Target, Helicobacter shikimate kinase: MTVWLIGFMGSGKSCIGELLATRLGYDFVDSDVRISQEVGLSVDAIFSLYGSAHFRNLEAQCIAGLDTRSHCVVATGGGMPIYNALGAGVVCYLQADFEVLHARLLQDDLSRPLFKSKEALYRLYVERAPLYAHLAQYTINANQPPPQVVAQILKVLDQDKL

Starting nanobody: EVQLVESGGGLVQPGGSLRLSCAASGFTFSSYWMSWVRQAPGKGLEWIGRIDEGGSTLYNPSLESLVTISRDNSKNTLYLQMNSLRAEDTATYYCARYDGVGGDRYYVMDYWGQGTTVTVSS

Modelled complex:
Amino acid sequence: MTVWLIGFMGSGKSCIGELLATRLGYDFVDSDVRISQEVGLSVDAIFSLYGSAHFRNLEAQCIAGLDTRSHCVVATGGGMPIYNALGAGVVCYLQADFEVLHARLLQDDLSRPLFKSKEALYRLYVERAPLYAHLAQYTINANQPPPQVVAQILKVLDQDKL
Amino acid sequence: EVQLVESGGGLVQPGGSLRLSCAASGFTFSSYWMSWVRQAPGKGLEWIGRIDEGGSTLYNPSLESLVTISRDNSKNTLYLQMNSLRAEDTATYYCARYDGVGGDRYYVMDYWGQGTTVTVSS
């Protein structure tokens, strides 16, 4: 079974995904890291050299290349569930308030070029939040500390085993 | 200078329909993605949807059945058709342009109009 973690940047997909995979005895995949390693370029470099459409094709190839017989937790890149159909499995949306997400991004020293202003970041959040909410089977309160987020995910996954 | 001017707002009864327009100037309209966003009194921004340069749309799923975004590149005009209006659709409606076209990782709304107000009331 695949557990897909979706959500805005700063929602904790990789951190939560690693903890969750450990608790489940599942493999962990960070999709952006996997694509970057397979191409040999950073995600930003792939966009700059080959463009958005090429990166979305790489995301589709990443989804198709996941072994569906393996159990894994996938931390998705922010655009992956927006531009691609995810594979079989359970989709969990790590939802948090914008101010919480912004504070987390500041703490992580995110001097990425795409974060030119808080207002620009907020406008992206406003667009993506309803899309993530629609795609997910479960919406998880990611305002909480990581242990509580993982516990909530484990509860909803146990309900799905009825 | 980039200008976006919304029009077509006003008072409408519940169940009614309304078409909003956004006149664009100061840039090559046909090359830019465009968006509609609304803000109800006392609420945050709510994204309605976007339309790319070729006319392909993506909508807020909660609104998709109620709205249609279209563009007329020959008139430099963006449209929002709204149907089956409810009191909760009362808001100021803004059109917005996305920054840049090309290989950027994220397209972000950079210029906004002043908005047009829609009131749904009997």
């Amino acid at each position: 079974m695949t557990v897909w973690l979706i959500g805005f940047m700063g929602s904790g997909k990789s951190c939560i995904g690693e903890l969750l995979a450990t608790r489940l005895g599942y493999d962990f995949v960070d999709s952006d890291v996997r694509i970057s390693q397979e191409v040999g370029l950073s995600v930003d470099a792939i966009f700059s050299l080959y463009g958005s459409a090429h990166f979305r094709n790489l995301e589709a190839q990443c989804i198709a290349g996941l072994d569906t017989r393996s159990h894994c937790v996938v931390a998705t890149g922010g655009g992956m569930p927006i531009y691609n159909a995810l594979g079989a499995g359970v989709v969990c949306y790590l939802q948090a308030d914008f101010e919480v997400l912004h504070a987390r991004l500041l703490q992580d020293d995110l001097s990425r070029p795409l974060f030119k202003s808080k207002e620009a970041l907020y406008r992206l959040y406003v667009e993506r939040a309803p899309l993530y909410a629609h795609l997910a089977q479960y919406t998880i309160n990611a305002n909480q500390p990581p242990p509580q987020v993982v516990a909530q995910i484990l509860k909803v996954l146990d309900q799905d085993k009825l | 200078e980039v200008q976006l001017v919304e029009s077509g707002g006003g008072l409408v009864q519940p169940g009614g329909s309304l078409r909003l327009s956004c006149a664009a100037s100061g840039f090559t309209f046909s090359s830019y993605w465009m968006s509609w966003v609304r803000q109800a009194p006392g609420k945050g921004l709510e994204w309605i949807g976007r339309i790319d340069e070729g006319g392909s749309t993506l909508y807020n799923p909660s609104l998709e059945s109620l709205v249609t975004i279209s563009r007329d590149n020959s008139k430099n005009t963006l449209y929002l058709q709204m149907n089956s209006l409810r009191a909760e659709d009362t808001a100021t409606y803004y059109c917005a342009r996305y920054d840049g076209v090309g290989g950027d990782r994220y397209y972000v709304m950079d210029y906004w109009g002043q908005g047009t107000t829609v009131t749904v009331s009997s």

The site is largely helical. Binder Arg50 and Tyr98 make polar contacts with target Glu127, while framework residues cover the stretch from target Tyr122 to His134. In the binder's CDR3 loop, Tyr106 lies against target Met9, Leu114 and Leu124, and Arg105 reaches target Asp32 and Asp44.

All structures and binding effects here are computed, with nothing measured. Numbering is sequential along each chain, and mutations are always in the binder.

## Mutant 1

With aspartate in place of Tyr59, alanine in place of Gly102 and phenylalanine in place of Tyr106, predicted binding decreases sharply. No reliable pose emerges. Losing the Tyr106 hydroxyl near target Arg128 may matter, but the three mutations cannot be separated.

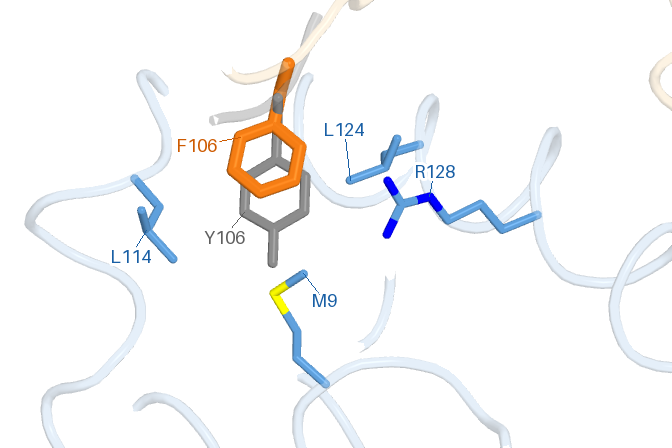
Phenylalanine (orange) in place of Tyr106 (gray), with target Met9, Leu114, Leu124 and Arg128 (blue). In every panel, a dashed line is a polar contact in that particular model; some don't hold up in repeat predictions, and the text doesn't count them.

## Mutant 2

For threonine in place of Glu53, asparagine in place of Ser56 and glutamate in place of Asp104, the computed verdict is favorable, making this the incumbent. Positions 53 and 56 hold no lasting contact, and the longer Glu104 merely grazes target Ser52 as well as Phe47. The contacts leave the gain unexplained.

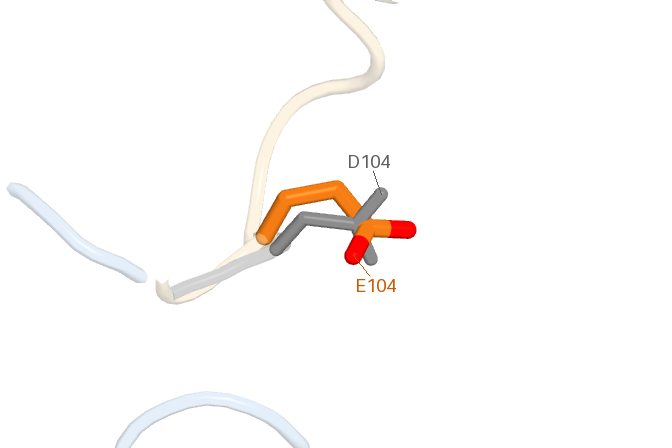
Glutamate in place of Asp104, with no target residue close enough to draw.

## Mutant 3

Modelled with alanine in place of Arg105, phenylalanine in place of Tyr107 and isoleucine in place of Asp110, the nanobody seems a far stronger binder. All three carry forward.

Ala105 keeps target Phe47 but loses the salt bridges to target Asp32 and Asp44, along with possible repulsion from target Arg112. Phe107 settles against target Ser52. Ile110 makes a backbone hydrogen bond to target Arg123, which aspartate only brushed, suggesting a better-seated loop.

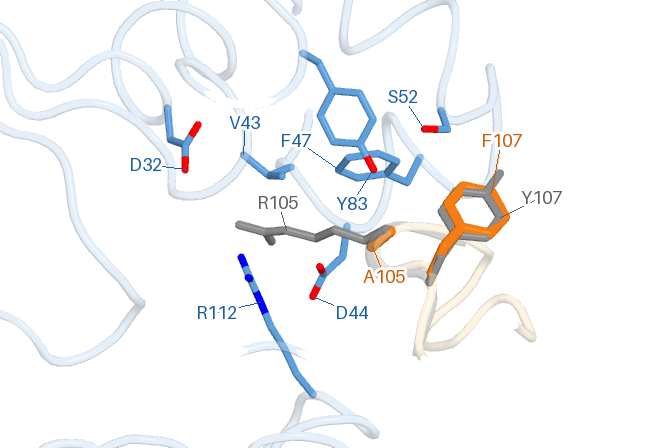
Alanine in place of Arg105 and phenylalanine in place of Tyr107, with target Asp32, Asp44, Phe47 and Ser52.

## Mutant 4

Phenylalanine in place of Leu58, lysine in place of Phe107 and tyrosine in place of Val108 are expected to come out far behind the incumbent. The pose is uncertain. Leu58 rested on target Leu131 and Val108 on target Ala120, where aromatic rings may not fit.

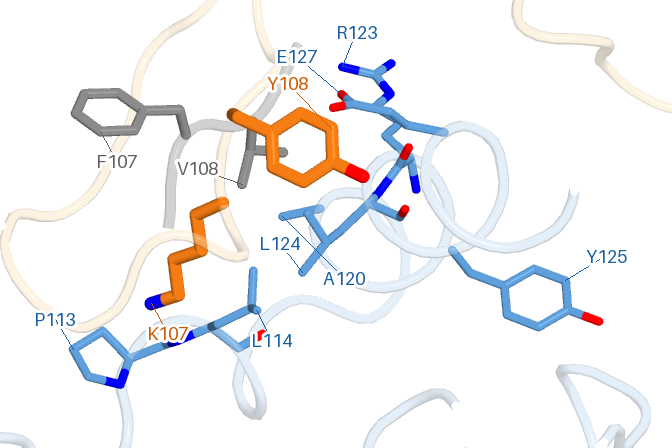
Tyrosine in place of Val108 and lysine in place of Phe107, overlaid on the earlier pose, with target Ala120, Arg123 and Glu127.

## Mutant 5

Histidine in place of Val101, isoleucine in place of Phe107 and glutamine in place of Met109 bring a large predicted decrease in binding. No dependable complex results. More polar side chains may spoil the packing of Val101 on target Leu114 and Met109 on target Arg123.

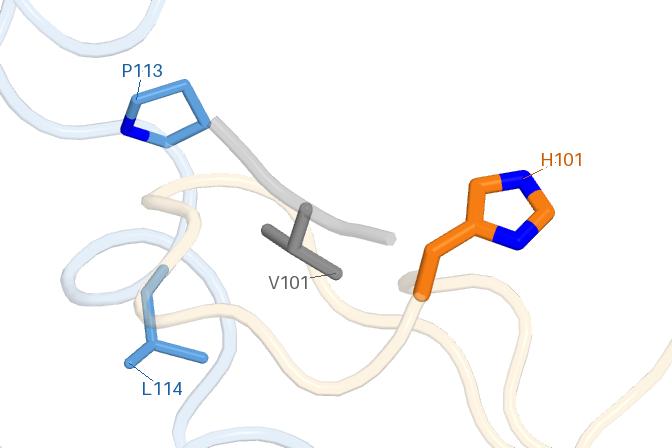
Histidine in place of Val101, overlaid on the earlier pose, with target Pro113 and Leu114.

## Mutant 6

For threonine in place of Tyr98, alanine in place of Gly102 and asparagine in place of Phe107, the modelled verdict is strongly unfavorable. Placement is unresolved, but threonine is probably too short to reproduce Tyr98's hydrogen bond to target Glu127.

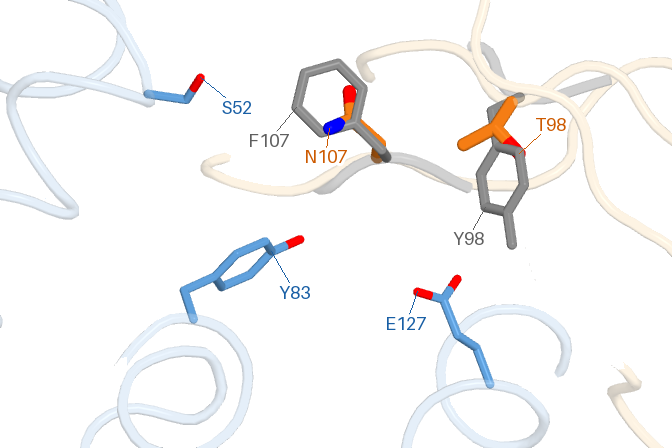
Asparagine in place of Phe107 and threonine in place of Tyr98, with target Ser52, Tyr83 and Glu127.

## Mutant 7

Modelled with tyrosine in place of Arg50, arginine in place of Tyr59 and tyrosine in place of Phe107, the binder looks much weaker. It finds no convincing pose. Earlier designs accommodate Tyr107, so suspicion falls on Arg59 or the loss of Arg50's salt bridge to target Glu127.

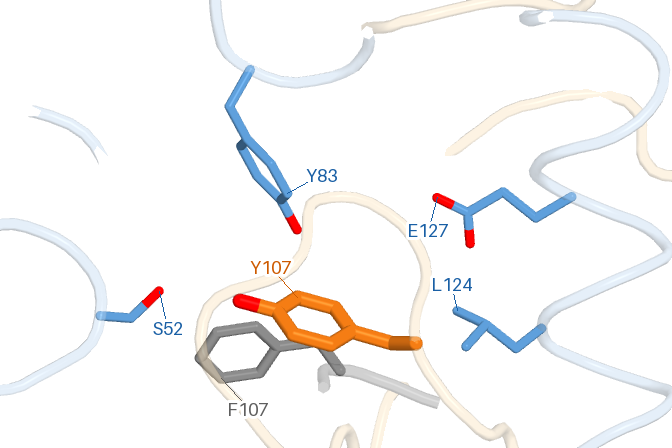
Tyrosine in place of Phe107, overlaid on the earlier pose, with target Ser52, Tyr83, Leu124 and Glu127.

## Mutant 8

Glycine in place of Ala105, glutamate in place of Phe107 and leucine in place of Met109 are predicted to trail the incumbent badly. No pose is trustworthy. Glycine removes the methyl group that met target Phe47 and may loosen the loop, while glutamate could be repelled by target Glu127.

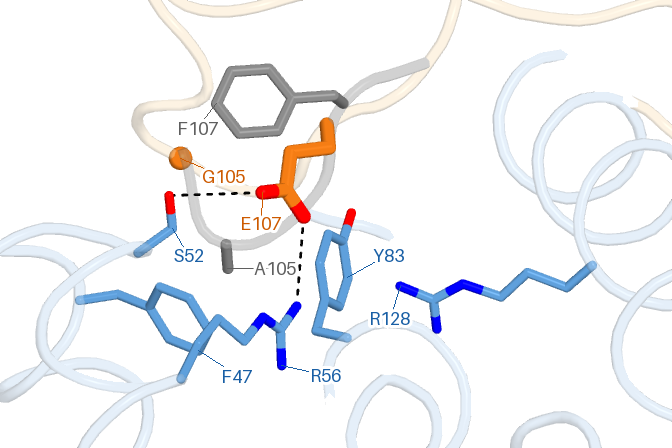
Glutamate in place of Phe107 and glycine in place of Ala105, with target Phe47, Ser52 and Arg56.

## Mutant 9

With histidine in place of Tyr32, arginine in place of Ala105 and tyrosine in place of Phe107, predicted binding increases, and this becomes the incumbent.

Arg105 again bridges target Asp32 and Asp44 and lies along target Val43 and Phe47, which may outweigh the nearby positive charge of target Arg112. Tyr107 resumes its glancing contacts, and binder position 32 has no steady partner either way. Since two of mutant 3's mutations are now undone, Ile110 is the likeliest source of that earlier gain, though untested alone.

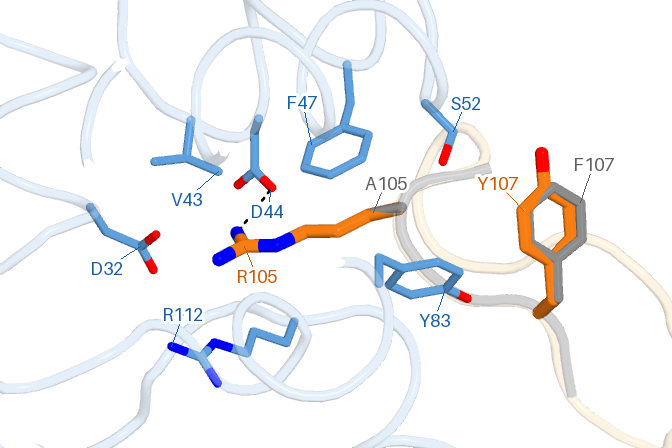
Arginine in place of Ala105 and tyrosine in place of Phe107, with target Asp32, Asp44, Phe47 and Arg112.

## Mutant 10

For lysine in place of Tyr98, histidine in place of Tyr107 and glutamate in place of Val108, the computed verdict is very unfavorable. The complex is poorly defined. Lysine could pair with target Glu127 but lacks tyrosine's packing ring, and glutamate probably suits target Ala120 less than valine does.

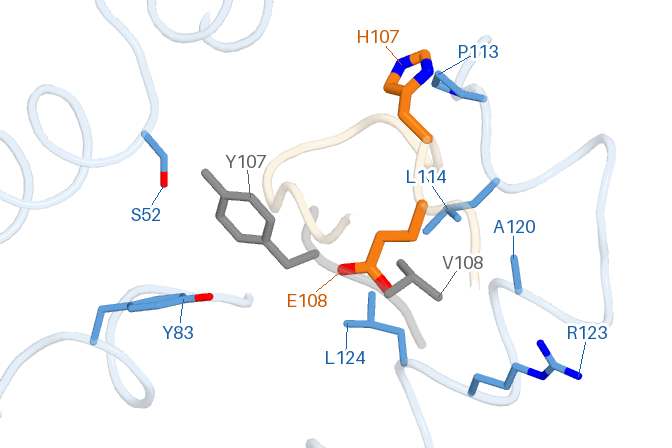
Glutamate in place of Val108 and histidine in place of Tyr107, overlaid on the earlier pose, with target Tyr83, Ala120 and Leu124.

## Mutant 11

Modelled with isoleucine in place of Arg105, leucine in place of Tyr107 and aspartate in place of Ile110, binding appears far weaker. Ile105 retains target Phe47 without the salt bridges, Leu107 only skims target Leu124, and Asp110 loses the backbone bond to target Arg123. Mutant 3 fares well without those bridges, so their loss alone seems an incomplete explanation.

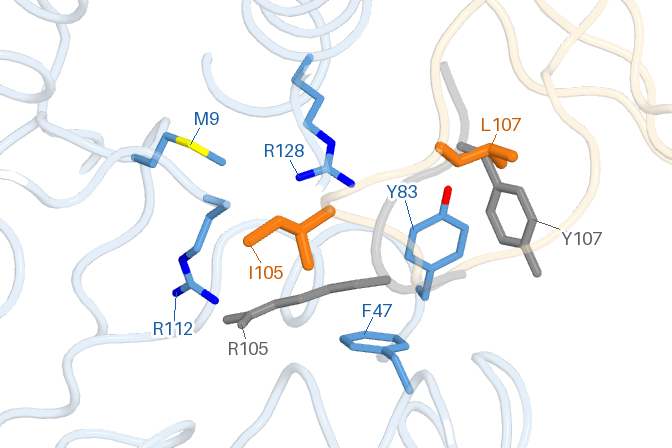
Isoleucine in place of Arg105 and leucine in place of Tyr107, with the old binder overlaid on the new pose beside target Phe47, Tyr83 and Arg112.

## Mutant 12

Tyrosine in place of Gly102, valine in place of Arg105 and tryptophan in place of Met109 are expected to finish far behind the incumbent. Yet Tyr102 gains packing on target Pro113, and Trp109 keeps target Arg123 while adding a hydrogen bond to target Glu127. Val105 holds only target Phe47. Lost salt bridges or loop strain may outweigh the additions.

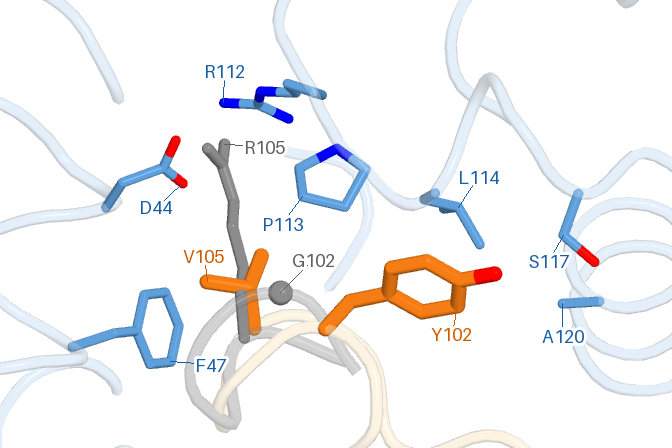
Valine in place of Arg105 and tyrosine in place of Gly102, with target Asp44, Phe47 and Pro113.

## Mutant 13

With phenylalanine in place of Trp33, leucine in place of Arg50 and tryptophan in place of Leu58, computed binding drops steeply. No clear pose remains. Leucine cannot form a salt bridge with target Glu127, and tryptophan may crowd target Leu131, echoing mutants 7 and 4.

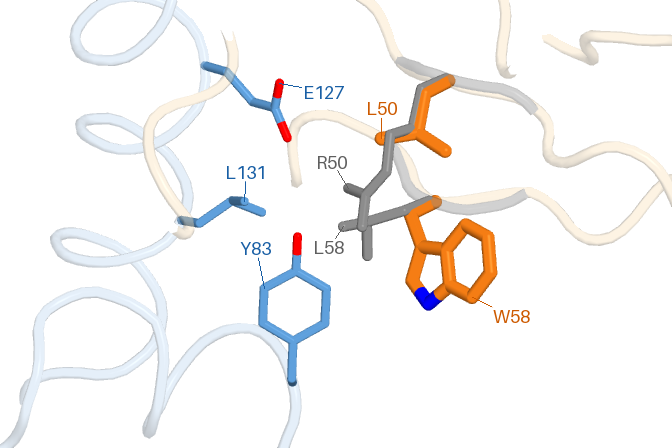
Leucine in place of Arg50 and tryptophan in place of Leu58, overlaid on the earlier pose, with target Tyr83, Glu127 and Leu131.

## Mutant 14

For phenylalanine in place of Tyr98, leucine in place of Val101 and valine in place of Ile110, the predicted verdict is heavily unfavorable. Even these conservative mutations leave the pose in doubt. Phenylalanine lacks the hydroxyl for bonding to target Glu127, though altered shape at 101 or 110 could also contribute.

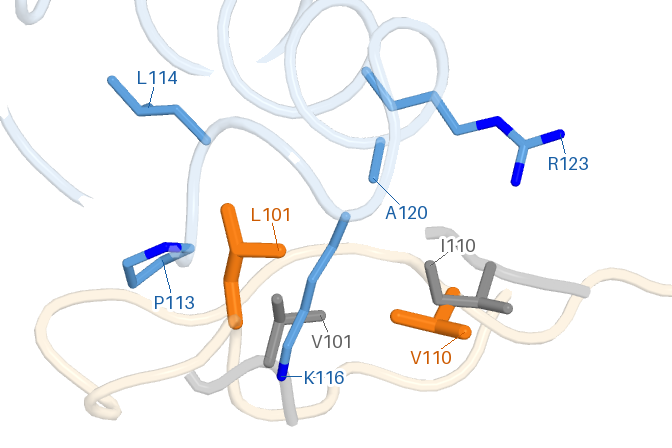
Leucine in place of Val101 and valine in place of Ile110, with target Leu114, Ala120 and Arg123.

## Mutant 15

Modelled with tryptophan in place of Tyr59, asparagine in place of Tyr98 and threonine in place of Gly103, the binder seems much weaker. It cannot be placed reliably. Tyr98's contact with target Glu127 is again removed, and threonine may restrict the loop where glycine grazed target Phe47.

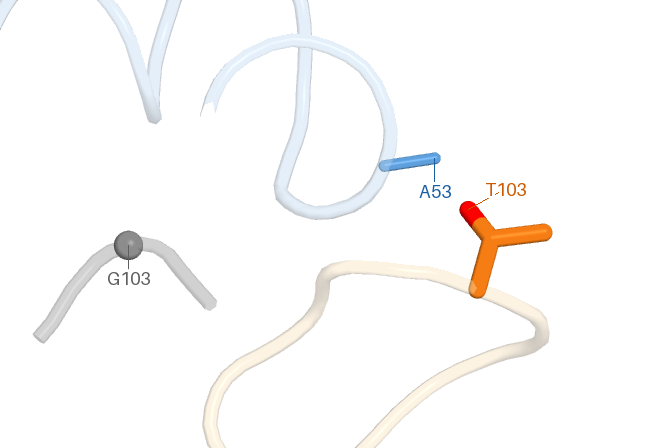
Threonine in place of Gly103, overlaid on the earlier pose, with target Ala53.

## Mutant 16

Tyrosine in place of His32, glutamate in place of Val101 and aspartate in place of Ile110 are predicted to fall far short of the incumbent. Binder position 32 still has no stable contact. Glu101 loses target Leu114, plausibly because a carboxylate suits that nonpolar surface poorly, and Asp110 again gives up the backbone bond to target Arg123.

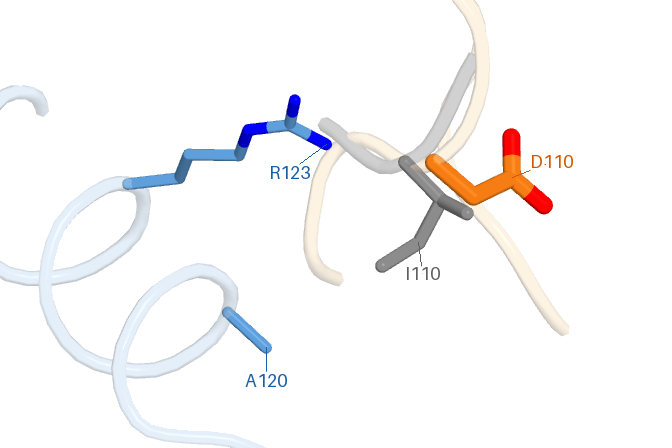
Aspartate in place of Ile110, with target Ala120 and Arg123.

## Mutant 17

With tryptophan in place of Tyr59 and methionine in place of both Gly102 and Tyr107, predicted binding decreases greatly. No credible pose emerges. The original residues touched the target only lightly, so the contacts do not explain the loss.

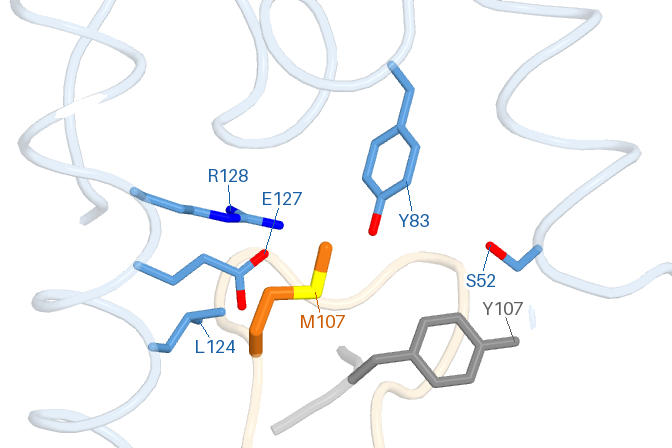
Methionine in place of Tyr107, overlaid on the earlier pose, with target Ser52, Tyr83 and Leu124.

## What the predictions favor

Mutant 9 ranks best overall, with predicted binding far above the start: EVQLVESGGGLVQPGGSLRLSCAASGFTFSSHWMSWVRQAPGKGLEWIGRIDTGGNTLYNPSLESLVTISRDNSKNTLYLQMNSLRAEDTATYYCARYDGVGGERYYVMIYWGQGTTVTVSS

It carries His32, Thr53, Asn56, Glu104 and Ile110, and its interface is modelled with confidence.

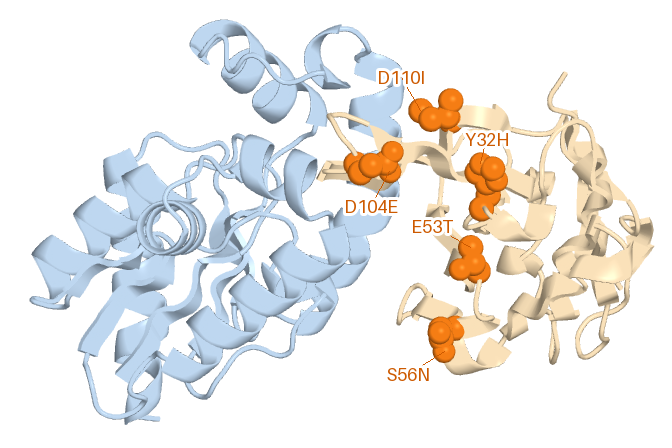
The final complex, target pale blue and binder pale orange, with side chains that differ from the start as orange spheres.

Because mutations come in groups, preferences at single positions are inferences. The predictions favor meeting target Glu127 with a positive charge at binder position 50 and a tyrosine at 98. At 110 they favor isoleucine over aspartate, with Met109 and Trp112 also engaging target Arg123. Arginine at 105 suits target Asp32, Asp44 and Phe47, although alanine is tolerated.

The favored packing sets binder Val101, Val108 and Leu58 against target Leu114, Ala120 and Leu131 respectively, with tyrosine at 106 and tyrosine or phenylalanine at 107. Binder Leu45, Trp47, Asn60 and Pro61 complete the interface but are never varied. The predictions argue against acidic side chains at 101, 107, 108 and 110, bulky rings at 58 and 108, and replacing the loop glycines at 102 and 103.